The binder, an antibody Fv, covers a mostly helical surface of a colicin D immunity protein domain-containing protein from Pseudomonadota. Stretches near the two ends of the target sequence form a patch of aliphatic side chains interspersed with polar and charged ones.

Target sequence: MSSIEWLEPYILLVTQFVVGEVTAGQFEASYMDMFKNESREIPDDIYDVLNDLFSDVDAYCGDPDLRGDEDLDELTLLSRAKEALRKLT

Starting Fv: VH: EVQLVQSGAEVKKPGESLKISCKGSGYRFIFAAIGWVRQMPGKGLEWMGLIIPGLSKTEYSPSFQGQVTISADKSITTAYLQWSSLKASDTAMYYCARMGGVVIPYLDSWGQGTLVTVSS VL: DIVMTQTPLSSPVTLGQPASISCRSSQSLVDVDGETQLSWLQQRPGQPPRLLIYEVSNRASGVPDRFSGSGAGTDFTLKISRVEAEDVGVYYCMQSLQDPSTFGGGTKVEIK

The predicted pose of the binder on its target:
Amino acid sequence: MSSIEWLEPYILLVTQFVVGEVTAGQFEASYMDMFKNESREIPDDIYDVLNDLFSDVDAYCGDPDLRGDEDLDELTLLSRAKEALRKLT
Amino acid sequence: EVQLVQSGAEVKKPGESLKISCKGSGYRFIFAAIGWVRQMPGKGLEWMGLIIPGLSKTEYSPSFQGQVTISADKSITTAYLQWSSLKASDTAMYYCARMGGVVIPYLDSWGQGTLVTVSS
Amino acid sequence: DIVMTQTPLSSPVTLGQPASISCRSSQSLVDVDGETQLSWLQQRPGQPPRLLIYEVSNRASGVPDRFSGSGAGTDFTLKISRVEAEDVGVYYCMQSLQDPSTFGGGTKVEIK
Repeated sequence: MSSIEWLEPYILLVTQFVVGEVTAGQFEASYMDMFKNESREIPDDIYDVLNDLFSDVDAYCGDPDLRGDEDLDELTLLSRAKEALRKLT
Repeated sequence: EVQLVQSGAEVKKPGESLKISCKGSGYRFIFAAIGWVRQMPGKGLEWMGLIIPGLSKTEYSPSFQGQVTISADKSITTAYLQWSSLKASDTAMYYCARMGGVVIPYLDSWGQGTLVTVSS
Repeated sequence: DIVMTQTPLSSPVTLGQPASISCRSSQSLVDVDGETQLSWLQQRPGQPPRLLIYEVSNRASGVPDRFSGSGAGTDFTLKISRVEAEDVGVYYCMQSLQDPSTFGGGTKVEIK
């Protein structure tokens, strides 16, 4: 649908991370807040993209001493953010 | 389909100001970067810089930093290239081009070009 | 800045024969995702540039399959398997890995 103004905040936030305007930690905090407060009815295909990225953000651990086998480092999170942008744009 | 339509040719004198435009349509203007490319007569392509309209983020090639201003007006989906004081050496064809998304930075759509002639 | 060097400067070819254009970058064009940020542009006489190839080898929409790109790291090639009259023009490689993006000097393809 061409009426995806509600998607714009997500695309802009992910873009800020991909281009280095925000850190991974800032991205994590902002994305988790935005998605957790999402109350709109989102088409399934778009929801799947946003939810997959939420799972990646939730698995991100910036501290290598605390990072487990199933956690993501910053470079992996960046790769996943780029993939989400490809799907959303 | 993606279209970039540039303003018309300009004939100017040294010292005059100029603002040329590039209007985008057929895509979401705020999400894709618009780059500017100079081609001096008989010469190759030179990257000038870009703007990401949704972030109001501009980046300039070092050769053009301080020489031009890149801007955009999101409400009319238009990017601009601007000189405060033109020089004869600014005589060139100027293209705008859209990057095919932030993730895949290639110039997938090009404007028709704006010829700027600066002569005394 | 990443320097892009193209050879040859001019490539006169007989209609129907192959053409090969080389581009070398001063450093690797591979990004953190493993993608190589190299594209090829065609500029026909009196026209704006158009995208031919992105990410080394992917043809842009509407580009005939006689155009192919190859290469890795710092060495890249654009090939035209059988040159047609409409292929006359200047071809540019471009890197978009690092700011500022930079172009090769161009290779003029012409029919001899």

Binder residues carry H: or L: for the heavy or light chain, target residues have no prefix, and numbering is sequential along each chain. All structures and binding changes here are computed, not measured.

At the outset, CDR-H1 lies over Ile4, Glu8, Ile11 and Leu12, while CDR-H2 reaches from Leu12 to the loop residue Glu21. CDR-H3 spans both helical stretches, and L:Asp33 meets Ser79 and Lys82. Each variant is built on the baseline, the best design so far, and its mutations carry forward only if it improves on that design.

## Variant 1

The binder bearing isoleucine in place of H:Phe31, glutamine in place of H:Val103 and tyrosine in place of L:Asp33 is predicted to fall far below the baseline. Originally, the phenylalanine rests on Glu8, Ile11 and Leu12, the valine on Lys82, Leu85 and Arg86, and the aspartate pairs with Lys82. The variant cannot be placed reliably, so its contacts are unknown and no single mutation can be blamed.

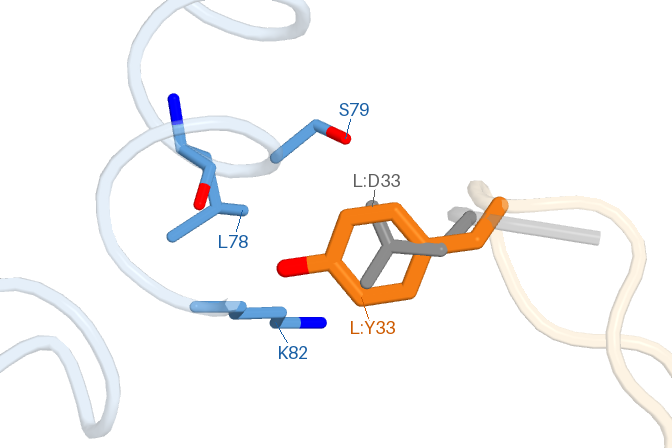
Tyrosine in place of L:Asp33, overlaid on the baseline pose near Leu78, Ser79 and Lys82, with the old side chain gray, the new orange and the target residues blue. Here and below, any dashes link polar atoms that lie close in one sampled model; the text counts only contacts that most of the models share.

## Variant 2

Modelled with the target, the variant with isoleucine in place of H:Gly54 and tyrosine in place of L:Glu35 seems a much stronger binder. The glycine only grazes Leu12, whereas isoleucine sits against Ile11 and Leu12. In CDR-L1, tyrosine lies against Arg86, where glutamate had no lasting partner, and the H:Val103 backbone gains a hydrogen bond to that arginine. Both mutations plausibly bury more surface, and both enter the baseline.

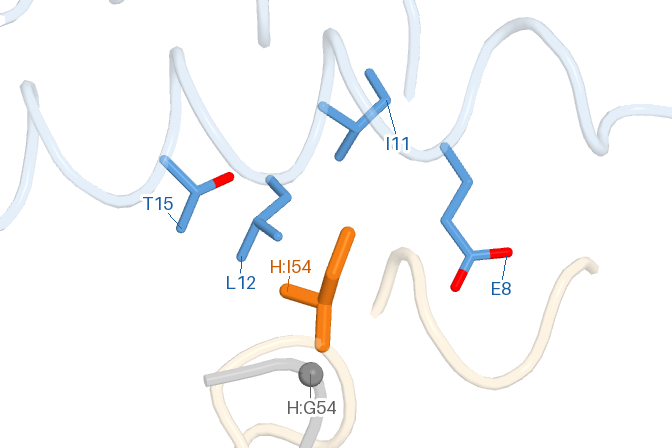
Isoleucine in place of H:Gly54, with Glu8, Ile11, Leu12 and Thr15.

## Variant 3

With threonine in place of H:Arg28, tyrosine in place of H:Ile54 and phenylalanine in place of L:Gln37, predicted binding appears greatly diminished. In the baseline, the arginine contacts Ile4, the isoleucine covers Ile11 and Leu12, and the glutamine has no regular target partner. No trustworthy pose emerges for the variant. Tyrosine may be too bulky against the helix, though it is not tested alone.

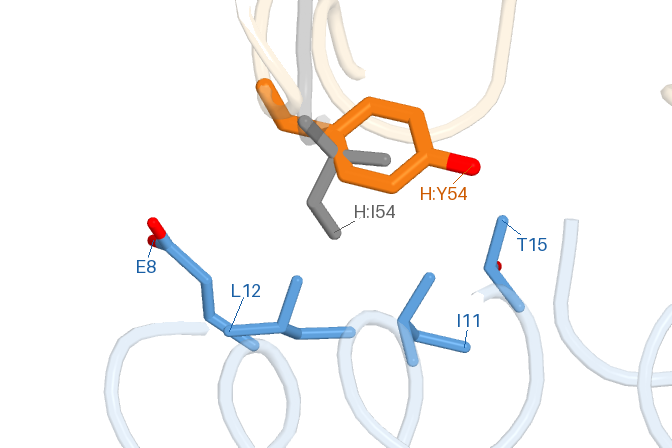
Tyrosine in place of H:Ile54, overlaid on the baseline pose near Ile11 and Leu12.

## Variant 4

The binder bearing alanine in place of H:Ile54 is predicted to underperform the baseline. Alanine loses Ile11 and just brushes Leu12, while neighboring H:Leu55 trades Thr15 and Val19 for Gln16. A new salt bridge from H:Arg28 to Glu8 evidently does not compensate. This single mutation suggests that CDR-H2 needs more than a methyl group here to cover the hydrophobic face of the helix.

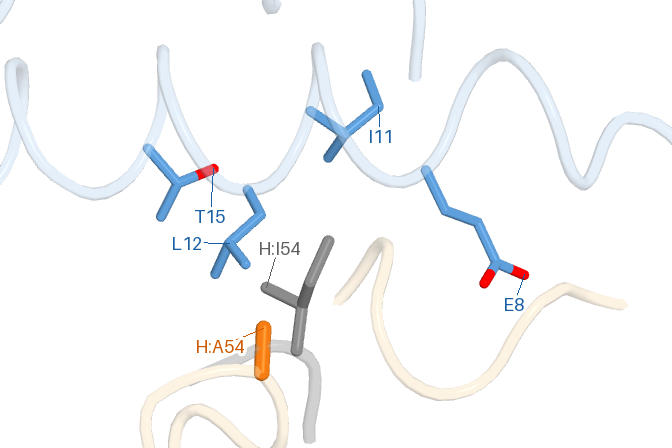
Alanine in place of H:Ile54, with Glu8, Ile11, Leu12 and Thr15.

## Variant 5

The variant with histidine in place of H:Ile30, tyrosine in place of H:Ile54 and glutamine in place of H:Val103 is modelled as a far weaker binder. The original aliphatic side chains cover Glu8, the Ile11 and Leu12 pair, and the surface around Leu85, respectively. Their more polar replacements may suit these sites poorly, but there is no dependable pose to check.

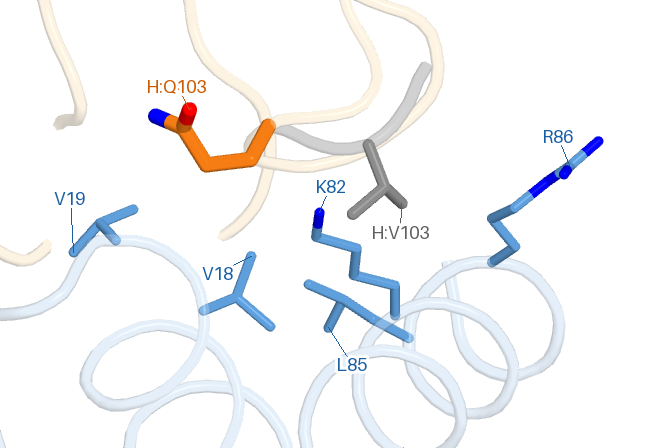
Glutamine in place of H:Val103, with Val18, Val19, Lys82, Leu85 and Arg86.

## Variant 6

With proline in place of H:Ile30, tyrosine in place of H:Phe31 and threonine in place of L:Asp33, computed binding appears diminished. Proline gives up Glu8, and tyrosine keeps Glu8, Ile11 and Thr89 but loses Ile4 and Leu7. Threonine rests on Leu78 and Ser79 without the aspartate's hydrogen bond or salt bridge, although L:Asp31 now pairs with Lys82. The cost could lie in either chain.

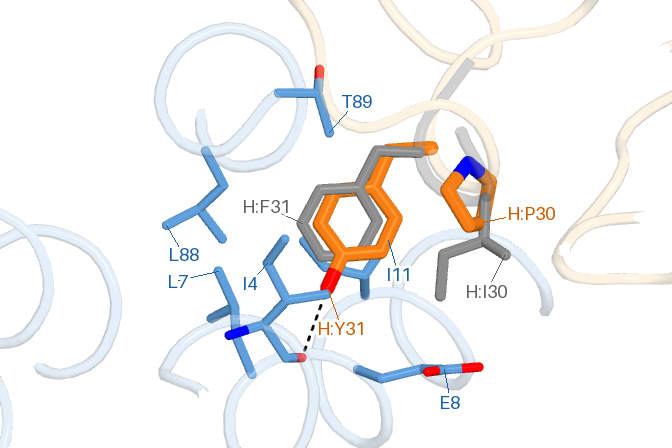
Tyrosine in place of H:Phe31 and proline in place of H:Ile30, near Ile4, Leu7, Glu8 and Ile11.

## Variant 7

The binder bearing asparagine in place of H:Leu55 and arginine in place of H:Lys57 is expected to trail the baseline by a wide margin. Leucine covers Thr15 and Val19, whereas asparagine hydrogen bonds to Glu21 instead. Arginine exchanges the lysine's marginal contact with Glu21 for a hydrogen bond to the Val19 backbone. The new polar bonds probably fail to repay the lost nonpolar packing.

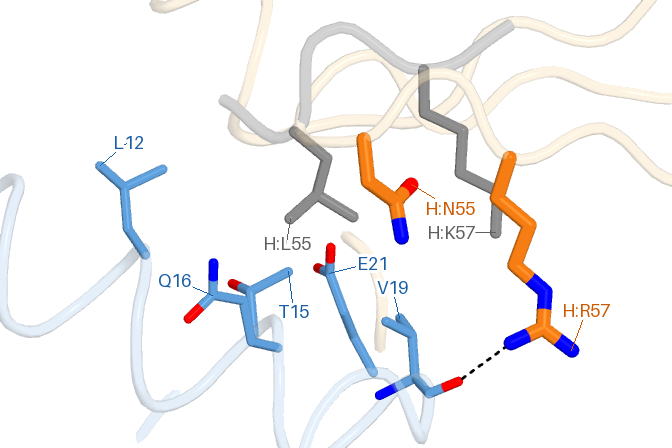
Asparagine in place of H:Leu55 and arginine in place of H:Lys57, near Thr15, Val19 and Glu21.

## Variant 8

Modelled in the complex, the variant with isoleucine in place of L:Tyr35 seems no different as a binder. Isoleucine scarcely reaches Arg86, on which the ring had rested, and the H:Val103 backbone loses its hydrogen bond there. Neither interaction looks essential, which points to H:Ile54 as the likelier source of the gain in variant 2.

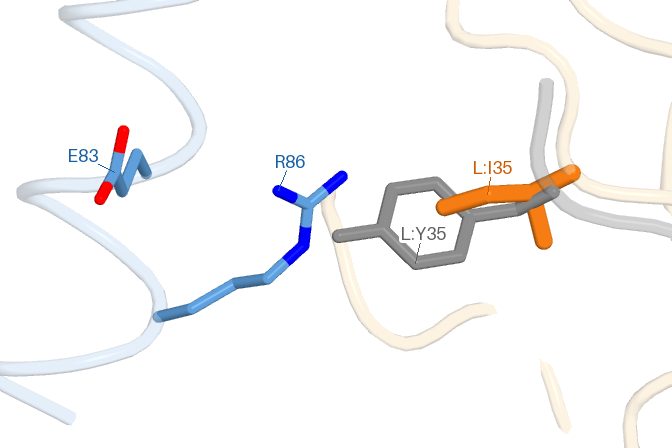
Isoleucine in place of L:Tyr35, with Glu83 and Arg86.

## Variant 9

With leucine in place of H:Phe31, glutamate in place of H:Ile104 and glutamine in place of L:Tyr35, predicted binding appears essentially unaffected. Leucine retains Ile4 and Ile11 but drops Leu7, Glu8 and Thr89, and the other two positions largely withdraw from Arg86. Meanwhile, Lys82 switches from L:Asp33 to L:Asp31, and L:Val32 picks up Leu78. Gains and losses may be cancelling.

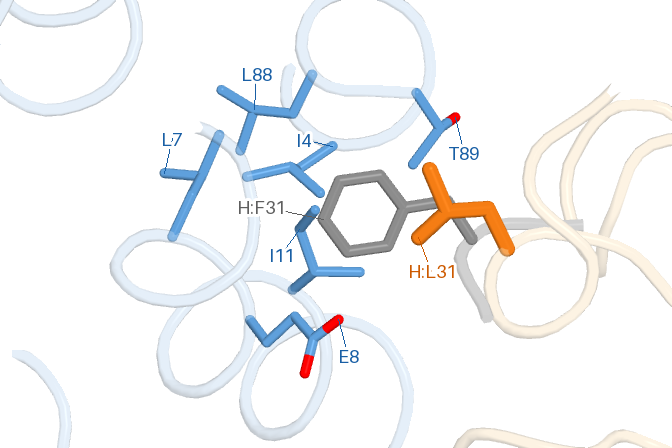
Leucine in place of H:Phe31, near Ile4, Leu7, Ile11 and Thr89.

## Variant 10

The binder bearing threonine in place of H:Arg28, serine in place of H:Ile54 and alanine in place of H:Leu107 is predicted to do much worse than the baseline. Threonine loosens the contact with Ile4. Serine loses Ile11 and only skims Leu12 and Thr15, while Val19 slips from both H:Leu55 and H:Val102. This echoes variant 4, although position H:107, without a stable target contact either way, could matter by supporting CDR-H3.

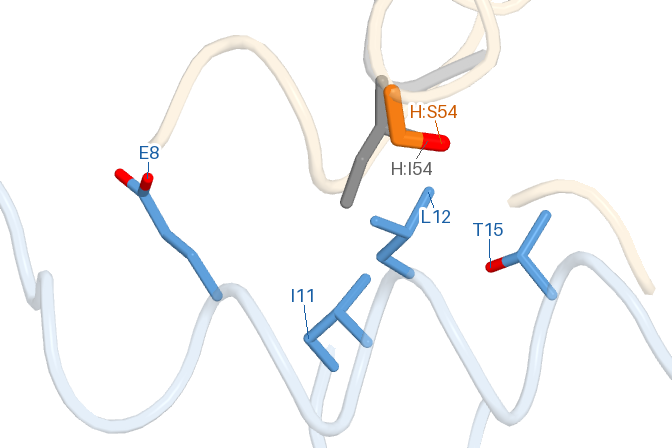
Serine in place of H:Ile54, with Glu8, Ile11, Leu12 and Thr15.

## Variant 11

The variant with glutamine in place of H:Arg28 and valine in place of H:Ile30 is modelled as binding about as well as the baseline. Their respective contacts with Ile4 and Glu8 fade to a light touch, suggesting that close packing at this edge of CDR-H1 contributes little.

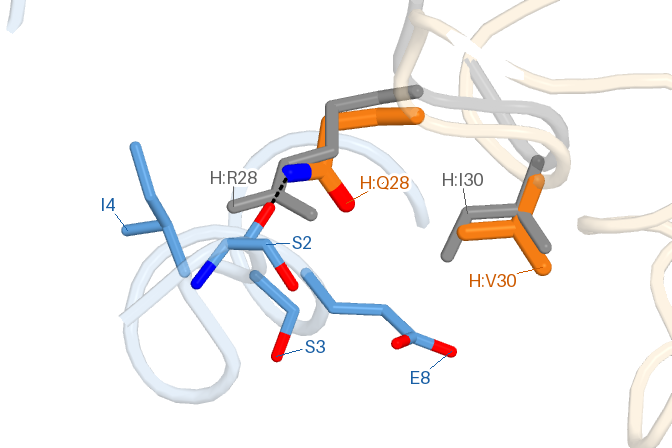
Glutamine in place of H:Arg28 and valine in place of H:Ile30, near Ile4 and Glu8.

## Variant 12

With threonine in place of H:Arg28 and tyrosine in place of H:Phe31, computed binding appears about the same. Threonine maintains the contact with Ile4. Tyrosine holds Ile11 and Thr89 but lets go of Ile4, Leu7 and Glu8. Another aromatic ring thus seems acceptable, making the proline or the loss of L:Asp33 more suspect in variant 6.

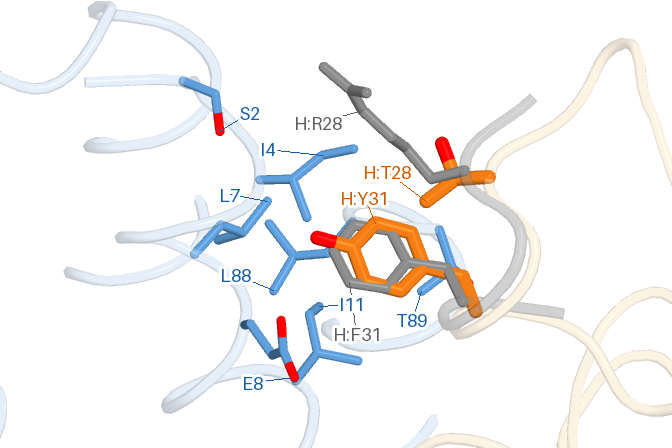
Tyrosine in place of H:Phe31 and threonine in place of H:Arg28, near Ile4, Ile11 and Thr89.

## Variant 13

The binder bearing threonine in place of H:Arg28, arginine in place of H:Lys57 and leucine in place of H:Val102 is predicted to outperform the baseline. Threonine still meets Ile4. Arginine lies on Val19 and forms a salt bridge with Glu21, which lysine hardly reached. Leucine keeps Thr15 and exchanges Val19 for Leu85, bridging the two helical stretches.

Longer reach at H:57 or H:102 could explain the gain, but neither is isolated. The arginine's presence here also casts suspicion on the asparagine in variant 7. All three mutations carry forward.

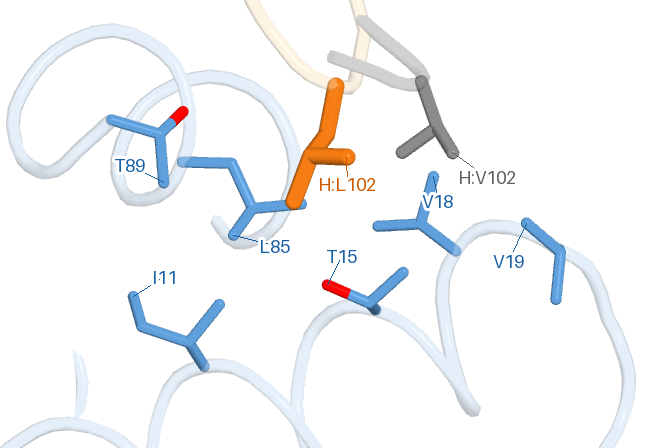
Leucine in place of H:Val102, near Thr15, Val19 and Leu85.

## Variant 14

Modelled with the target, the variant with asparagine in place of H:Ile104 seems a stronger binder and becomes the baseline. Isoleucine leans on Arg86, while asparagine makes only glancing contact, so the contacts do not explain the gain. A polar side chain may simply suit this part of CDR-H3, beside a charged residue.

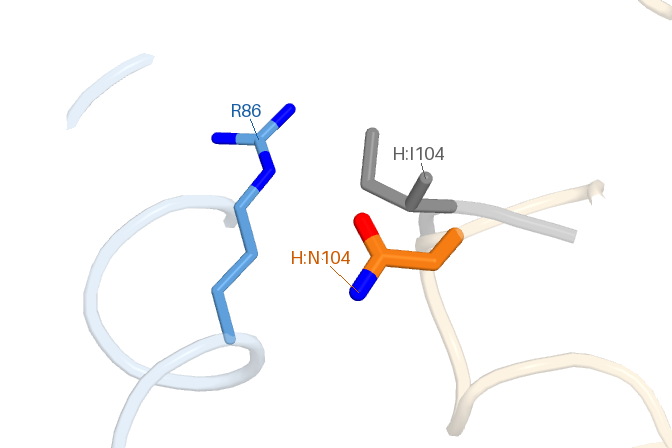
Asparagine in place of H:Ile104, with Arg86.

## Variant 15

With leucine in place of H:Phe31, predicted binding appears sharply diminished. Leucine keeps Ile4, Ile11 and Thr89 but misses Leu7, and H:Leu102 loses Leu85. The ring probably fills this site better in the present baseline. The same mutation shows no net cost in variant 9, where the companion mutations may have offset it or the earlier background may have depended less on the ring.

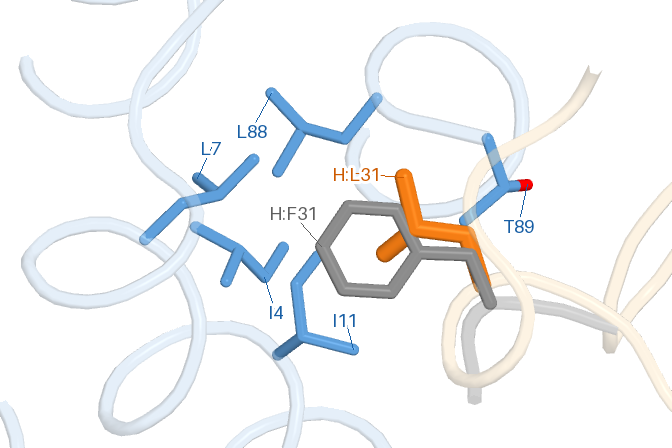
Leucine in place of H:Phe31, with Ile4, Leu7, Ile11, Leu88 and Thr89.

## Variant 16

The binder bearing isoleucine in place of H:Thr28 is expected to perform like the baseline. Either side chain rests on Ile4, and an added contact between H:Leu102 and Thr89 brings no evident benefit. Extra hydrophobicity seems unnecessary here, and threonine stays.

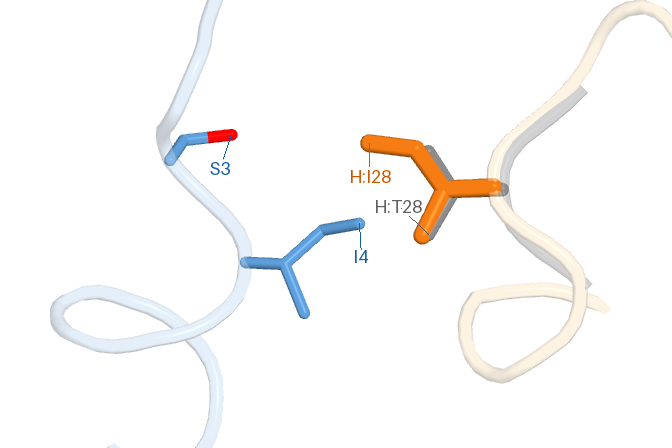
Isoleucine in place of H:Thr28, with Ser3 and Ile4.

## The resulting design

The best design is variant 14, predicted to bind far better than the start through a confidently modelled interface. It carries the new residues H:Thr28, H:Ile54, H:Arg57, H:Leu102, H:Asn104 and L:Tyr35.

Final Fv: VH: EVQLVQSGAEVKKPGESLKISCKGSGYTFIFAAIGWVRQMPGKGLEWMGLIIPILSRTEYSPSFQGQVTISADKSITTAYLQWSSLKASDTAMYYCARMGGLVNPYLDSWGQGTLVTVSS VL: DIVMTQTPLSSPVTLGQPASISCRSSQSLVDVDGYTQLSWLQQRPGQPPRLLIYEVSNRASGVPDRFSGSGAGTDFTLKISRVEAEDVGVYYCMQSLQDPSTFGGGTKVEIK

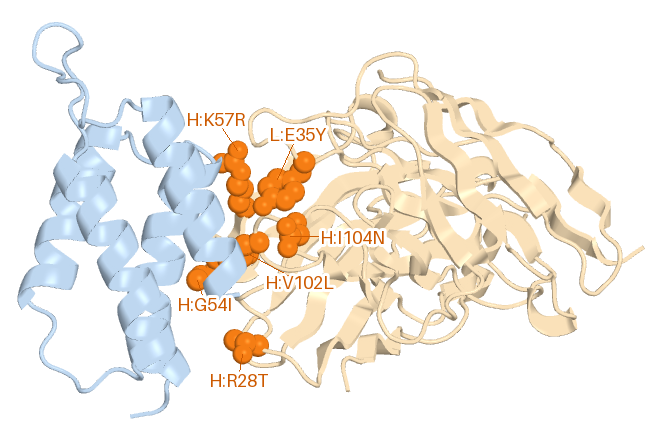
The whole final complex, with the target pale blue, the binder pale orange and side chains that differ from the start as orange spheres.

## What this target wants

The predictions favor a hydrophobic center supplied by the heavy chain. The clearest evidence is for isoleucine at H:54 against Ile11 and Leu12 and, in the final setting, phenylalanine at H:31 among Ile4, Leu7, Ile11 and Thr89. Combined mutations also support leucine at H:55 over Thr15 and Val19, leucine at H:102 between Thr15 and Leu85, and valine at H:103 against Leu85.

Around that center, the favored design matches charges, with H:Arg57 facing Glu21 and L:Asp33 facing Lys82 and Arg86, and asparagine is preferred to isoleucine at H:104. Positions H:28 and L:35 appear permissive. The predictions argue against shrinking H:54 or removing the ring at H:31 and, less directly, against tyrosine at H:54 or polar amides at H:55 and H:103.